# Designing a minibinder against Sulfurovum cytochrome C

The target was cytochrome C from Sulfurovum: MTKMTKIVLASIVGLALSTTTASADAAKGQKLYAKFFKAPCGMTGAKFAGMKKGSEWNAGSLSAELGKCKNPDMTKNKPDLLDFVKAYSKDSGKVPAC

The starting minibinder, and first parent sequence, was: SPNMDPDALDLVMELVVAVIDQYKITSKAEAKRRLKAIVRRGAKGKLSQKTINKIFDAIDYFVNAWFDS

Folding the sequences together gives this model.
Amino acid sequence: MTKMTKIVLASIVGLALSTTTASADAAKGQKLYAKFFKAPCGMTGAKFAGMKKGSEWNAGSLSAELGKCKNPDMTKNKPDLLDFVKAYSKDSGKVPAC
Amino acid sequence: SPNMDPDALDLVMELVVAVIDQYKITSKAEAKRRLKAIVRRGAKGKLSQKTINKIFDAIDYFVNAWFDS
């Protein structure tokens, strides 16, 4: 059943991550958006991140905005994306190249 | 997109990104080969081959998206 699949996958992911210091990264978030979310969301990373002020971006509001895209099932646990949208938020003064 | 539980898809996506970054993989074929070997080894005796093949389909999807800009 899907419960066993998730347990086994989580174990494999945990082993893959055990050799690195995991931390959120806005540049990784920008690339993640461009590769996996630009097409489903139908907009550039610049437009997506610029939808909200930095203070308005959090795990919940990010999940809600990703849920409006064609791929709503990939909305959880995206700390790199959160760093990206905060770094390029409406009031950040920055525009990403994507 | 692959026909899998959303939480499982998120885990496969996380695995794909982690492995590509850790091994500095620059080709689609190498990424697929390494990721499938990792899953085959980790799932041996724990998941059915049908389930493993669904995970392989998800790996293909995310690797293709990663390298096909």
């Amino acid at each position: 059943m899907t419960k066993m699949t998730k347990i086994v996958l989580a174990s494999i992911v945990g082993l893959a991550l055990s050799t690195t210091t995991a931390s959120a990264d806005a540049a990784k978030g920008q690339k993640l958006y461009a590769k996996f979310f630009k097409a489903p969301c139908g907009m550039t990373g610049a437009k997506f991140a610029g939808m909200k002020k930095g203070s308005e971006w959090n795990a919940g509001s990010l999940s809600a905005e990703l849920g409006k895209c064609k791929n709503p099932d990939m909305t959880k646990n995206k700390p790199d994306l959160l760093d990206f949208v905060k770094a390029y938020s409406k009031d950040s003064g920055k525009v990403p190249a994507c | 997109s692959p026909n899998m539980d959303p939480d499982a898809l998120d885990l496969v996506m996380e695995l794909v990104v982690a492995v590509i970054d850790q091994y500095k993989i620059t080709s689609k074929a190498e990424a697929k080969r390494r990721l499938k070997a990792i899953v085959r080894r980790g799932a041996k005796g724990k998941l059915s081959q049908k389930t493993i093949n669904k995970i392989f389909d998800a790996i293909d999807y995310f690797v293709n998206a990663w390298f096909d800009s």

All structures and binding effects described here were computed, and only experiments could confirm them.

1. The binder mutant D10Y/L11F/A18Q was predicted to bind worse than the parent sequence. Binder D10 had formed a salt bridge with target K78, while binder L11 had rested against target K6, L9, A10 and V13. Losing the charge and enlarging both side chains may have spoiled the fit, but the mutant could not be placed reliably enough to tell.

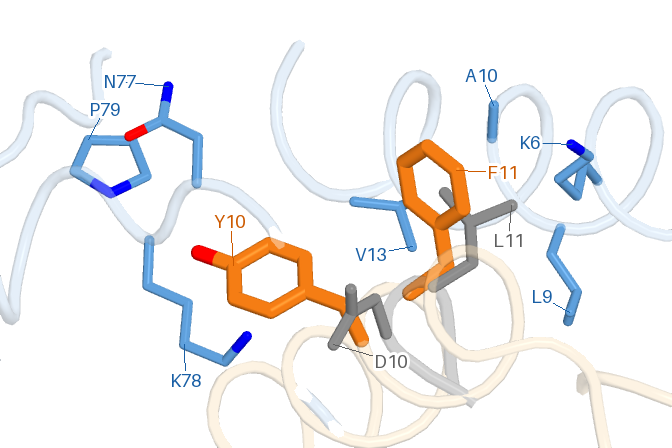
Binder L11F and D10Y are shown near target K6, L9, V13 and K78, with old side chains in gray, new ones in orange and target residues in blue. Only one of the repeated predictions is pictured each time, with dashes for its possible hydrogen bonds; the description keeps to bonds found in a majority of the models.

2. With D10R/A43F/W66E, predicted binding was far weaker, and no dependable binding arrangement emerged. Arginine put a positive charge where an acid had paired with target K78, and glutamate replaced the ring that had lain against target K31, K35 and F36. Phenylalanine may also have crowded target V8 and I12, which binder A43 had only grazed.

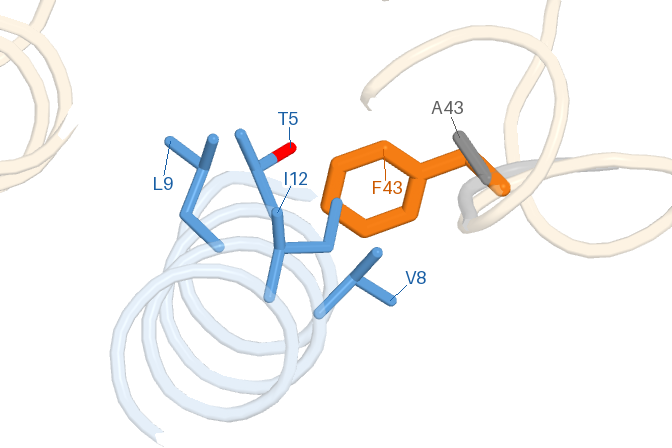
Binder A43F is overlaid on the parent's pose beside target T5, V8, L9 and I12.

3. Predicted affinity decreased sharply for D10H/W66F. Histidine lacks the negative charge that had attracted target K78, and phenylalanine offers less surface than tryptophan to target K31, K35 and F36. Either loss could have mattered, although the mutant's own contacts remained uncertain.

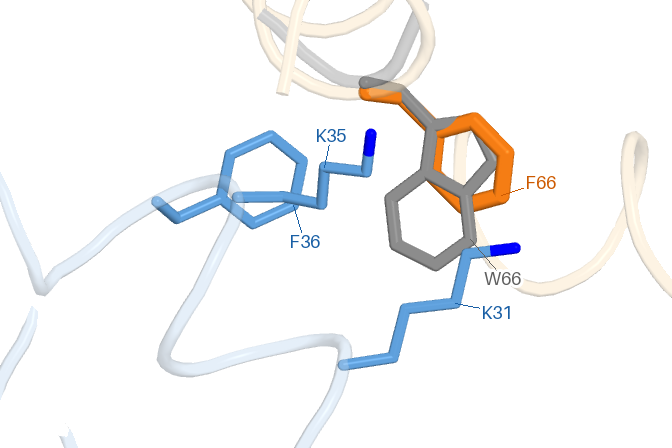
Binder W66F is superimposed on the parent's pose near target K31, K35 and F36.

4. M13W/T51L was predicted to destabilize the complex greatly. Binder M13 had nestled among target F36, F37 and K78, and binder T51 had touched target T5. The rigid double ring of tryptophan may have been too large for the methionine's place, but there was no trustworthy model to check, and the leucine could have contributed.

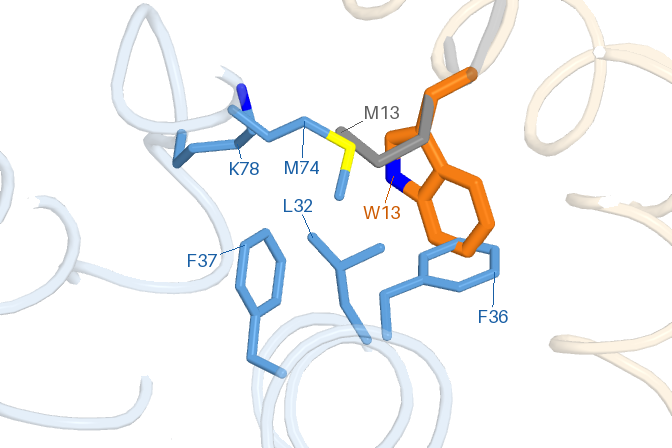
Binder M13W is laid onto the parent's pose among target L32, F36, F37, M74 and K78.

5. M13I/G42V was inferior by the score. Binder I13 kept target F36 and reached M74 but gave up F37 and K78, suggesting that a short, branched side chain filled this site less well. Binder V42 packed against target I12, while binder W66 shifted from target K35 toward K31 and L32.

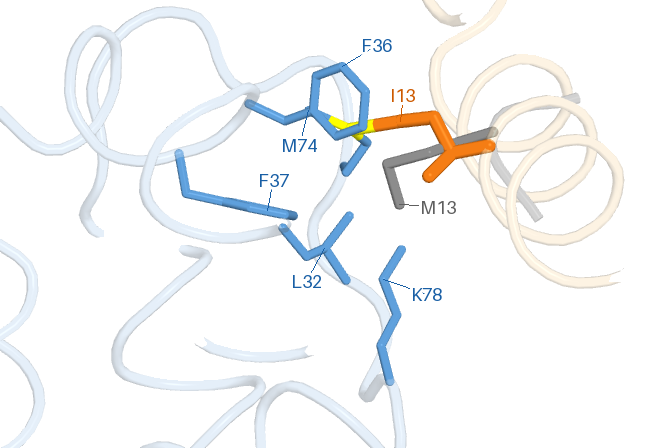
Binder M13I appears with target L32, F36, F37, M74 and K78.

6. A8V/D21E/Q22K was predicted to bind better. In the binder's first helix, V8 packed against target T5, where alanine had only brushed the target. The longer acid at position 21 switched its salt bridge from target K28 to K31, while position 22 lost a hydrogen bond to target T19. Added packing, including binder A18 against target L17, may have outweighed the losses. This mutant became the parent sequence.

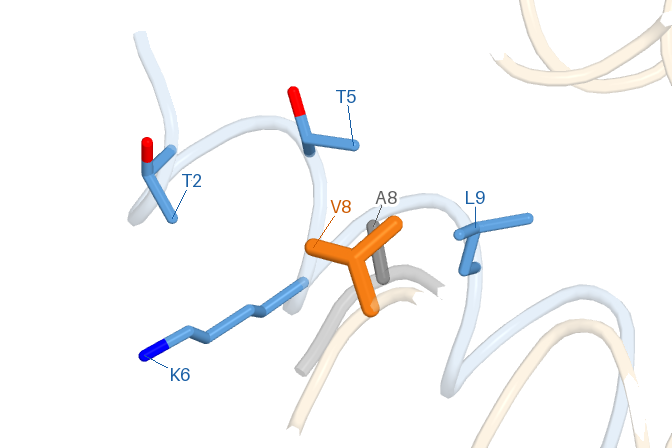
Binder A8V is shown beside target T2, T5, K6 and L9.

7. Predicted binding was weaker for M4F/Y61A. Binder position 4, in a loop, made no lasting target contact with either side chain. Alanine in the third helix removed the hydrogen bond from binder Y61 to target N71, making that substitution the likelier cause.

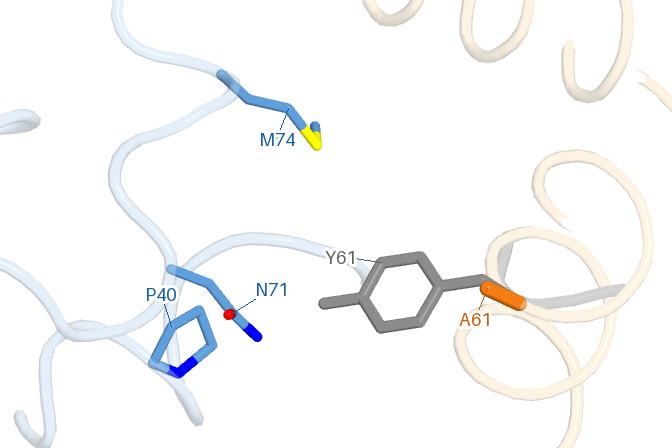
Binder Y61A is shown near target P40, N71 and M74.

8. L9R/D10S/I38R decreased predicted affinity. Binder R9 gained a salt bridge with target D73 and a hydrogen bond to the backbone of target P72, while binder R38 made only glancing contact. Binder S10 touched target M74 but could not keep the salt bridge to K78. The new charge pair apparently did not make up for what was lost.

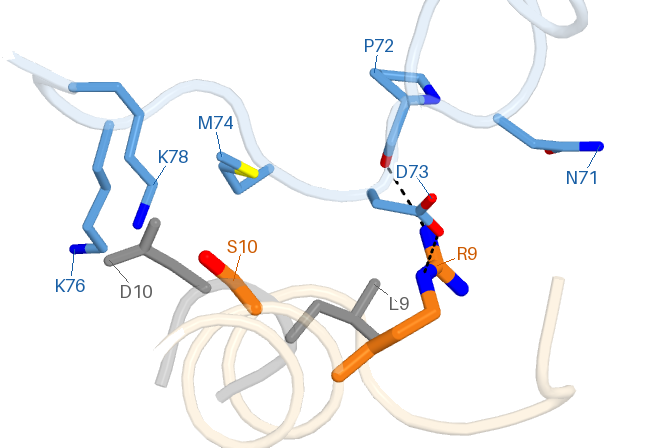
Binder D10S and L9R appear with target P72, D73, M74, K76 and K78.

9. L9A/D10E was predicted to destabilize the complex. Binder E10 retained the salt bridge to target K78 and added hydrogen bonds to the backbone of target T75 and K76, while position 9 had little contact to lose. These local changes did not explain the result. Elsewhere, binder M13 lost target F37 and binder E14 lost target V13, perhaps reflecting a shift of the helix.

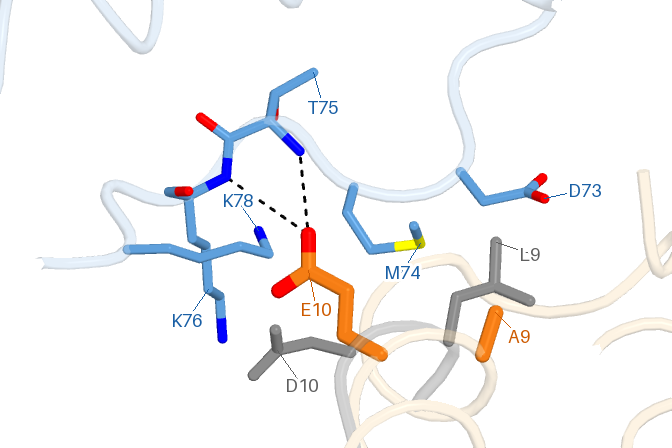
Binder D10E and L9A are shown along target D73, M74, T75, K76 and K78.

10. L9F/A43N left predicted affinity about the same. Binder F9 lay against target D73 and M74, which leucine had scarcely reached, and binder N43 stayed at the fringe of target V8 and I12. The added aromatic contact brought no net gain in this pairing, so the parent sequence was kept.

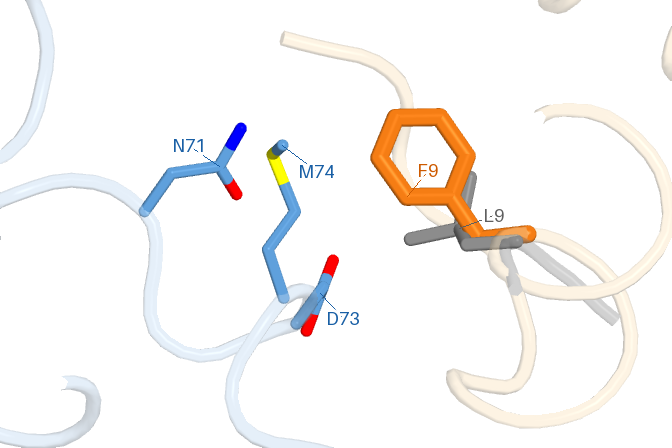
Binder L9F is shown beside target N71, D73 and M74.

11. By the score, S1I/D10S/K46V was inferior. Binder I1 traded a hydrogen bond to target N71 for packing along that loop, and binder position 46 moved from target V8 to target M4. Binder S10 formed a hydrogen bond to the backbone of target M74, probably a poor replacement for the salt bridge to K78, even though binder E14 now paired with that lysine.

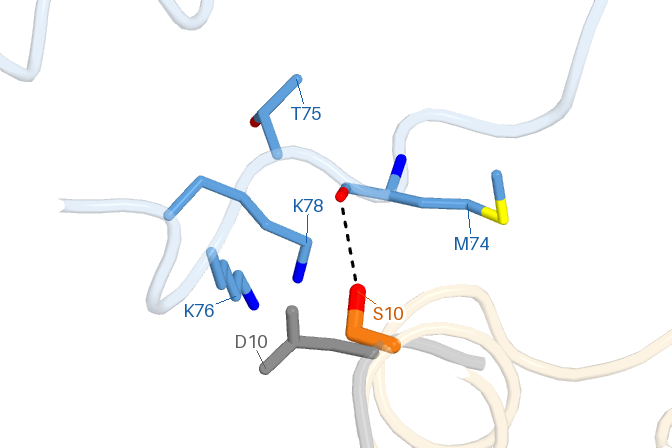
Binder D10S appears with target M74, T75, K76 and K78.

12. Predicted affinity increased with L9W/F62L. Binder W9 spread across target P72, D73 and M74, where leucine had made only faint contact. The smaller binder L62 kept target F36 but lost M74 in this model. Tryptophan's broad face plausibly suited the target loop, though the two substitutions were not tested apart. Both were carried into the new parent sequence.

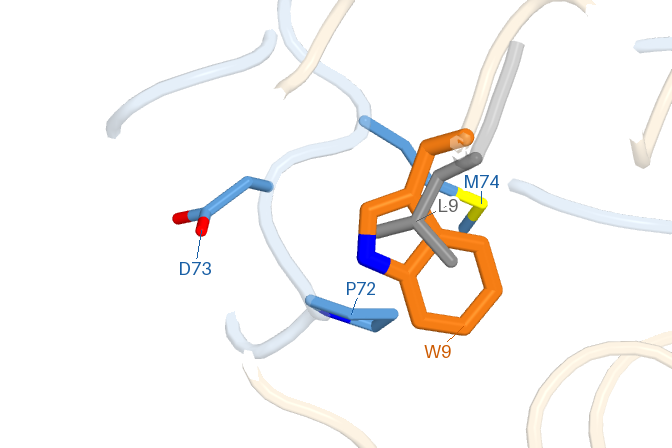
Binder L9W is shown against target P72, D73 and M74.

13. K22M/A65W was predicted to bind much worse, and its position on the target was unresolved. Binder K22 had only skimmed target A16, whereas binder A65 had sat directly against target F36. Several binder side chains already surrounded that ring, so there may have been no room for tryptophan.

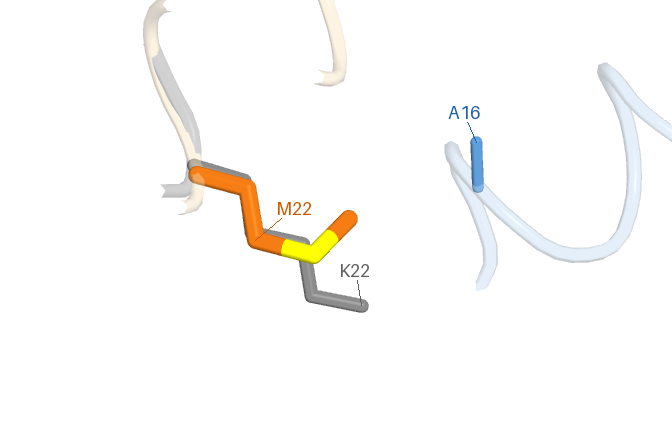
Binder K22M is overlaid on the parent's pose next to target A16.

14. For D7Q/I55L, predicted binding was weaker. Binder D7 had formed salt bridges with target K6 and K76, whereas neutral glutamine kept only packing and a hydrogen bond with K6. Binder L55 held on to target L9 and added T5, so the missing charge seemed the more probable cause.

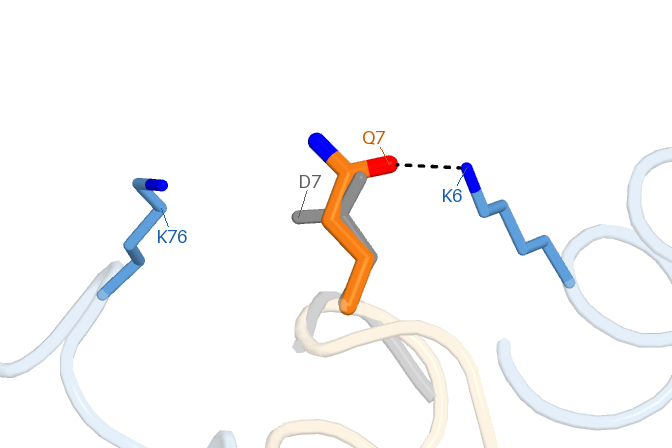
Binder D7Q is shown with target K6 and K76.

15. E14M/G42Y was inferior by the score. Binder M14 packed against target V13 and binder Y42 against target I12 and L15, both from positions that had hardly been engaged. Binder L15 lost target V13, but the contacts, mostly gains, offered no clear explanation.

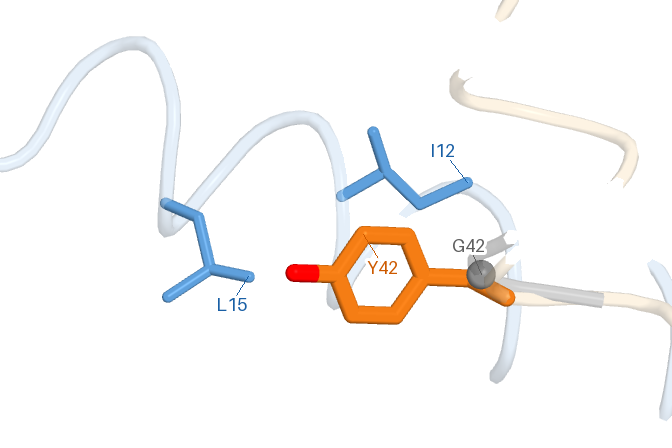
Binder G42Y appears beside target I12 and L15.

16. P6G/L11A was predicted to destabilize the complex. Binder L11 had spanned target K6, L9, A10 and V13, of which alanine reached only L9. Glycine gave up most of proline's contact with target D73, and binder D5 and D7 each lost a salt bridge. The smaller side chains probably seated the start of the helix less firmly.

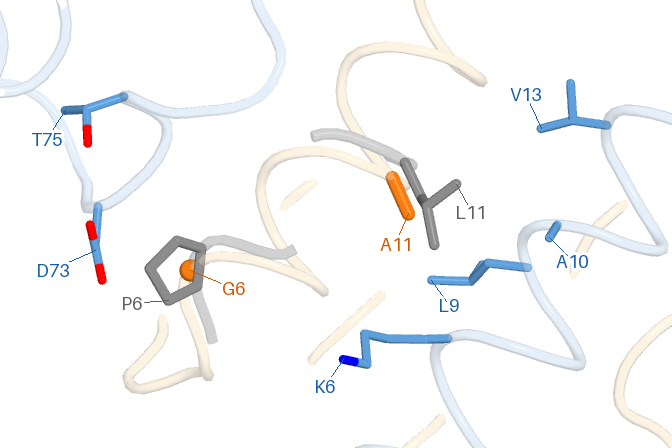
Binder L11A and P6G are shown with target K6, L9, A10, V13 and D73.

17. M13F/F56D was predicted to stabilize the complex. Binder F13 kept methionine's contacts with target F36, F37, M74 and K78 and added L32, while binder D10 gained a hydrogen bond to the backbone of target T75. Binder position 56 had no persistent target contact before or after. A phenyl ring filling the largely hydrophobic site was therefore the likelier explanation, and both substitutions entered the parent sequence.

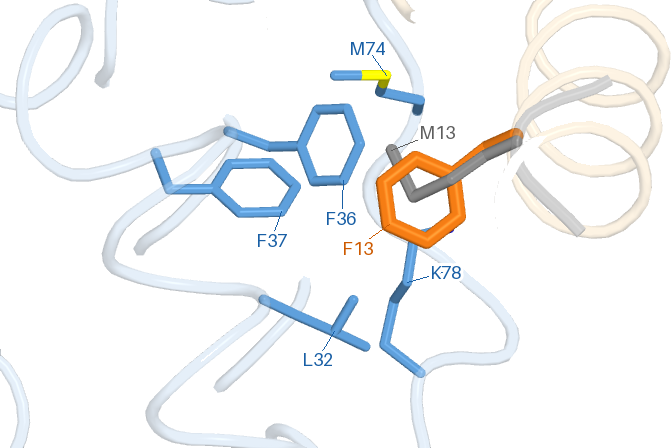
Binder M13F is shown among target L32, F36, F37, M74 and K78.

18. Predicted affinity decreased steeply with D10T/F13Y/L62A, and the mutant had no reliable placement. Threonine removed the charge facing target K78, tyrosine added a hydroxyl to the ring beside target L32 and F36, and alanine cut back the side chain touching target F36 and M74. Any of these could have disrupted this shared patch.

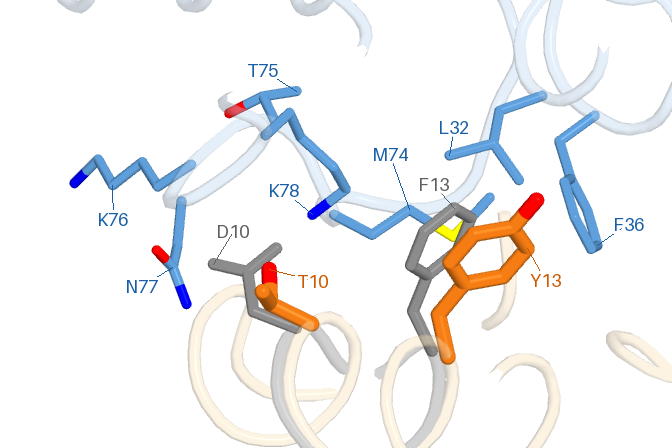
Binder F13Y and D10T are laid onto the parent's pose near target L32, F36, M74, K76 and K78.

19. L15M/Y61I was far inferior by the score. Binder M15 kept target I12 but exchanged target V13 for L9, and binder I61 lost the tyrosine's contact with target P72. Binder P6, W9 and D10 also lost contacts along target P72 to M74, suggesting a looser hold on that loop despite some gains nearby.

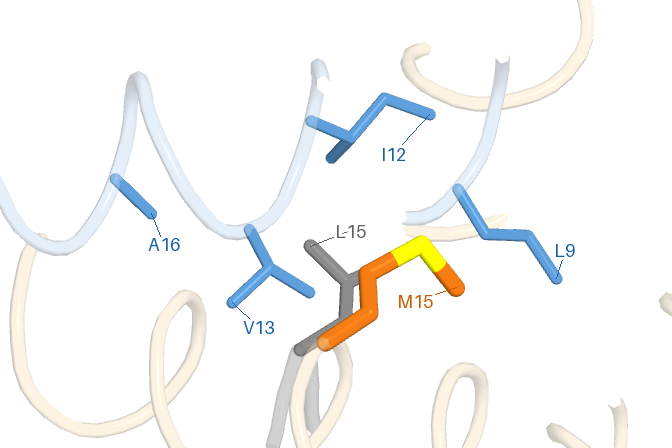
Binder L15M appears with target L9, I12, V13 and A16.

The best design was mutant 17, which carried A8V/L9W/M13F/D21E/Q22K/F56D/F62L and was predicted to bind far better than the starting design. Its sequence was: SPNMDPDVWDLVFELVVAVIEKYKITSKAEAKRRLKAIVRRGAKGKLSQKTINKIDDAIDYLVNAWFDS

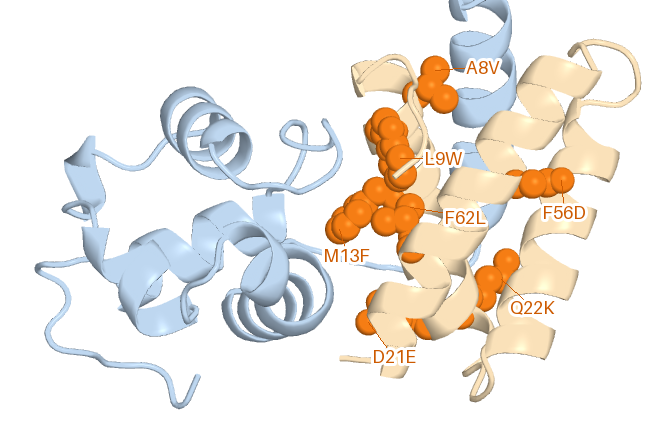
The whole final complex is shown with the target in pale blue, the binder in pale orange and the side chains that differ from the start as orange spheres.

Because substitutions always came in groups, the preferences at single positions remain inferences. The predictions favored a binder whose first helix joined hydrophobic packing to well-placed acids. At binder position 13, phenylalanine suited the site formed by target L32, F36, F37, M74 and K78, with binder V17, L62, A65 and W66 also gathered around target F36. Nonpolar binder V8, L11, L15, L47 and I55 lined the target's N-terminal helix, and aromatic binder W9 and Y61 met the target loop at P72. Aspartates at binder positions 7 and 10 paired with target K6 and K78, respectively.

The predictions disfavored every mutant that replaced binder D10, even with glutamate, and every one that replaced Y61 or W66. They also went against mutants that neutralized binder D7, shrank L11, enlarged G42 or A65, or put isoleucine, tyrosine or tryptophan at position 13. Extra contacts alone were often not enough: the favored designs added packing while keeping the central acids and the aromatic side chains at binder positions 61 and 66.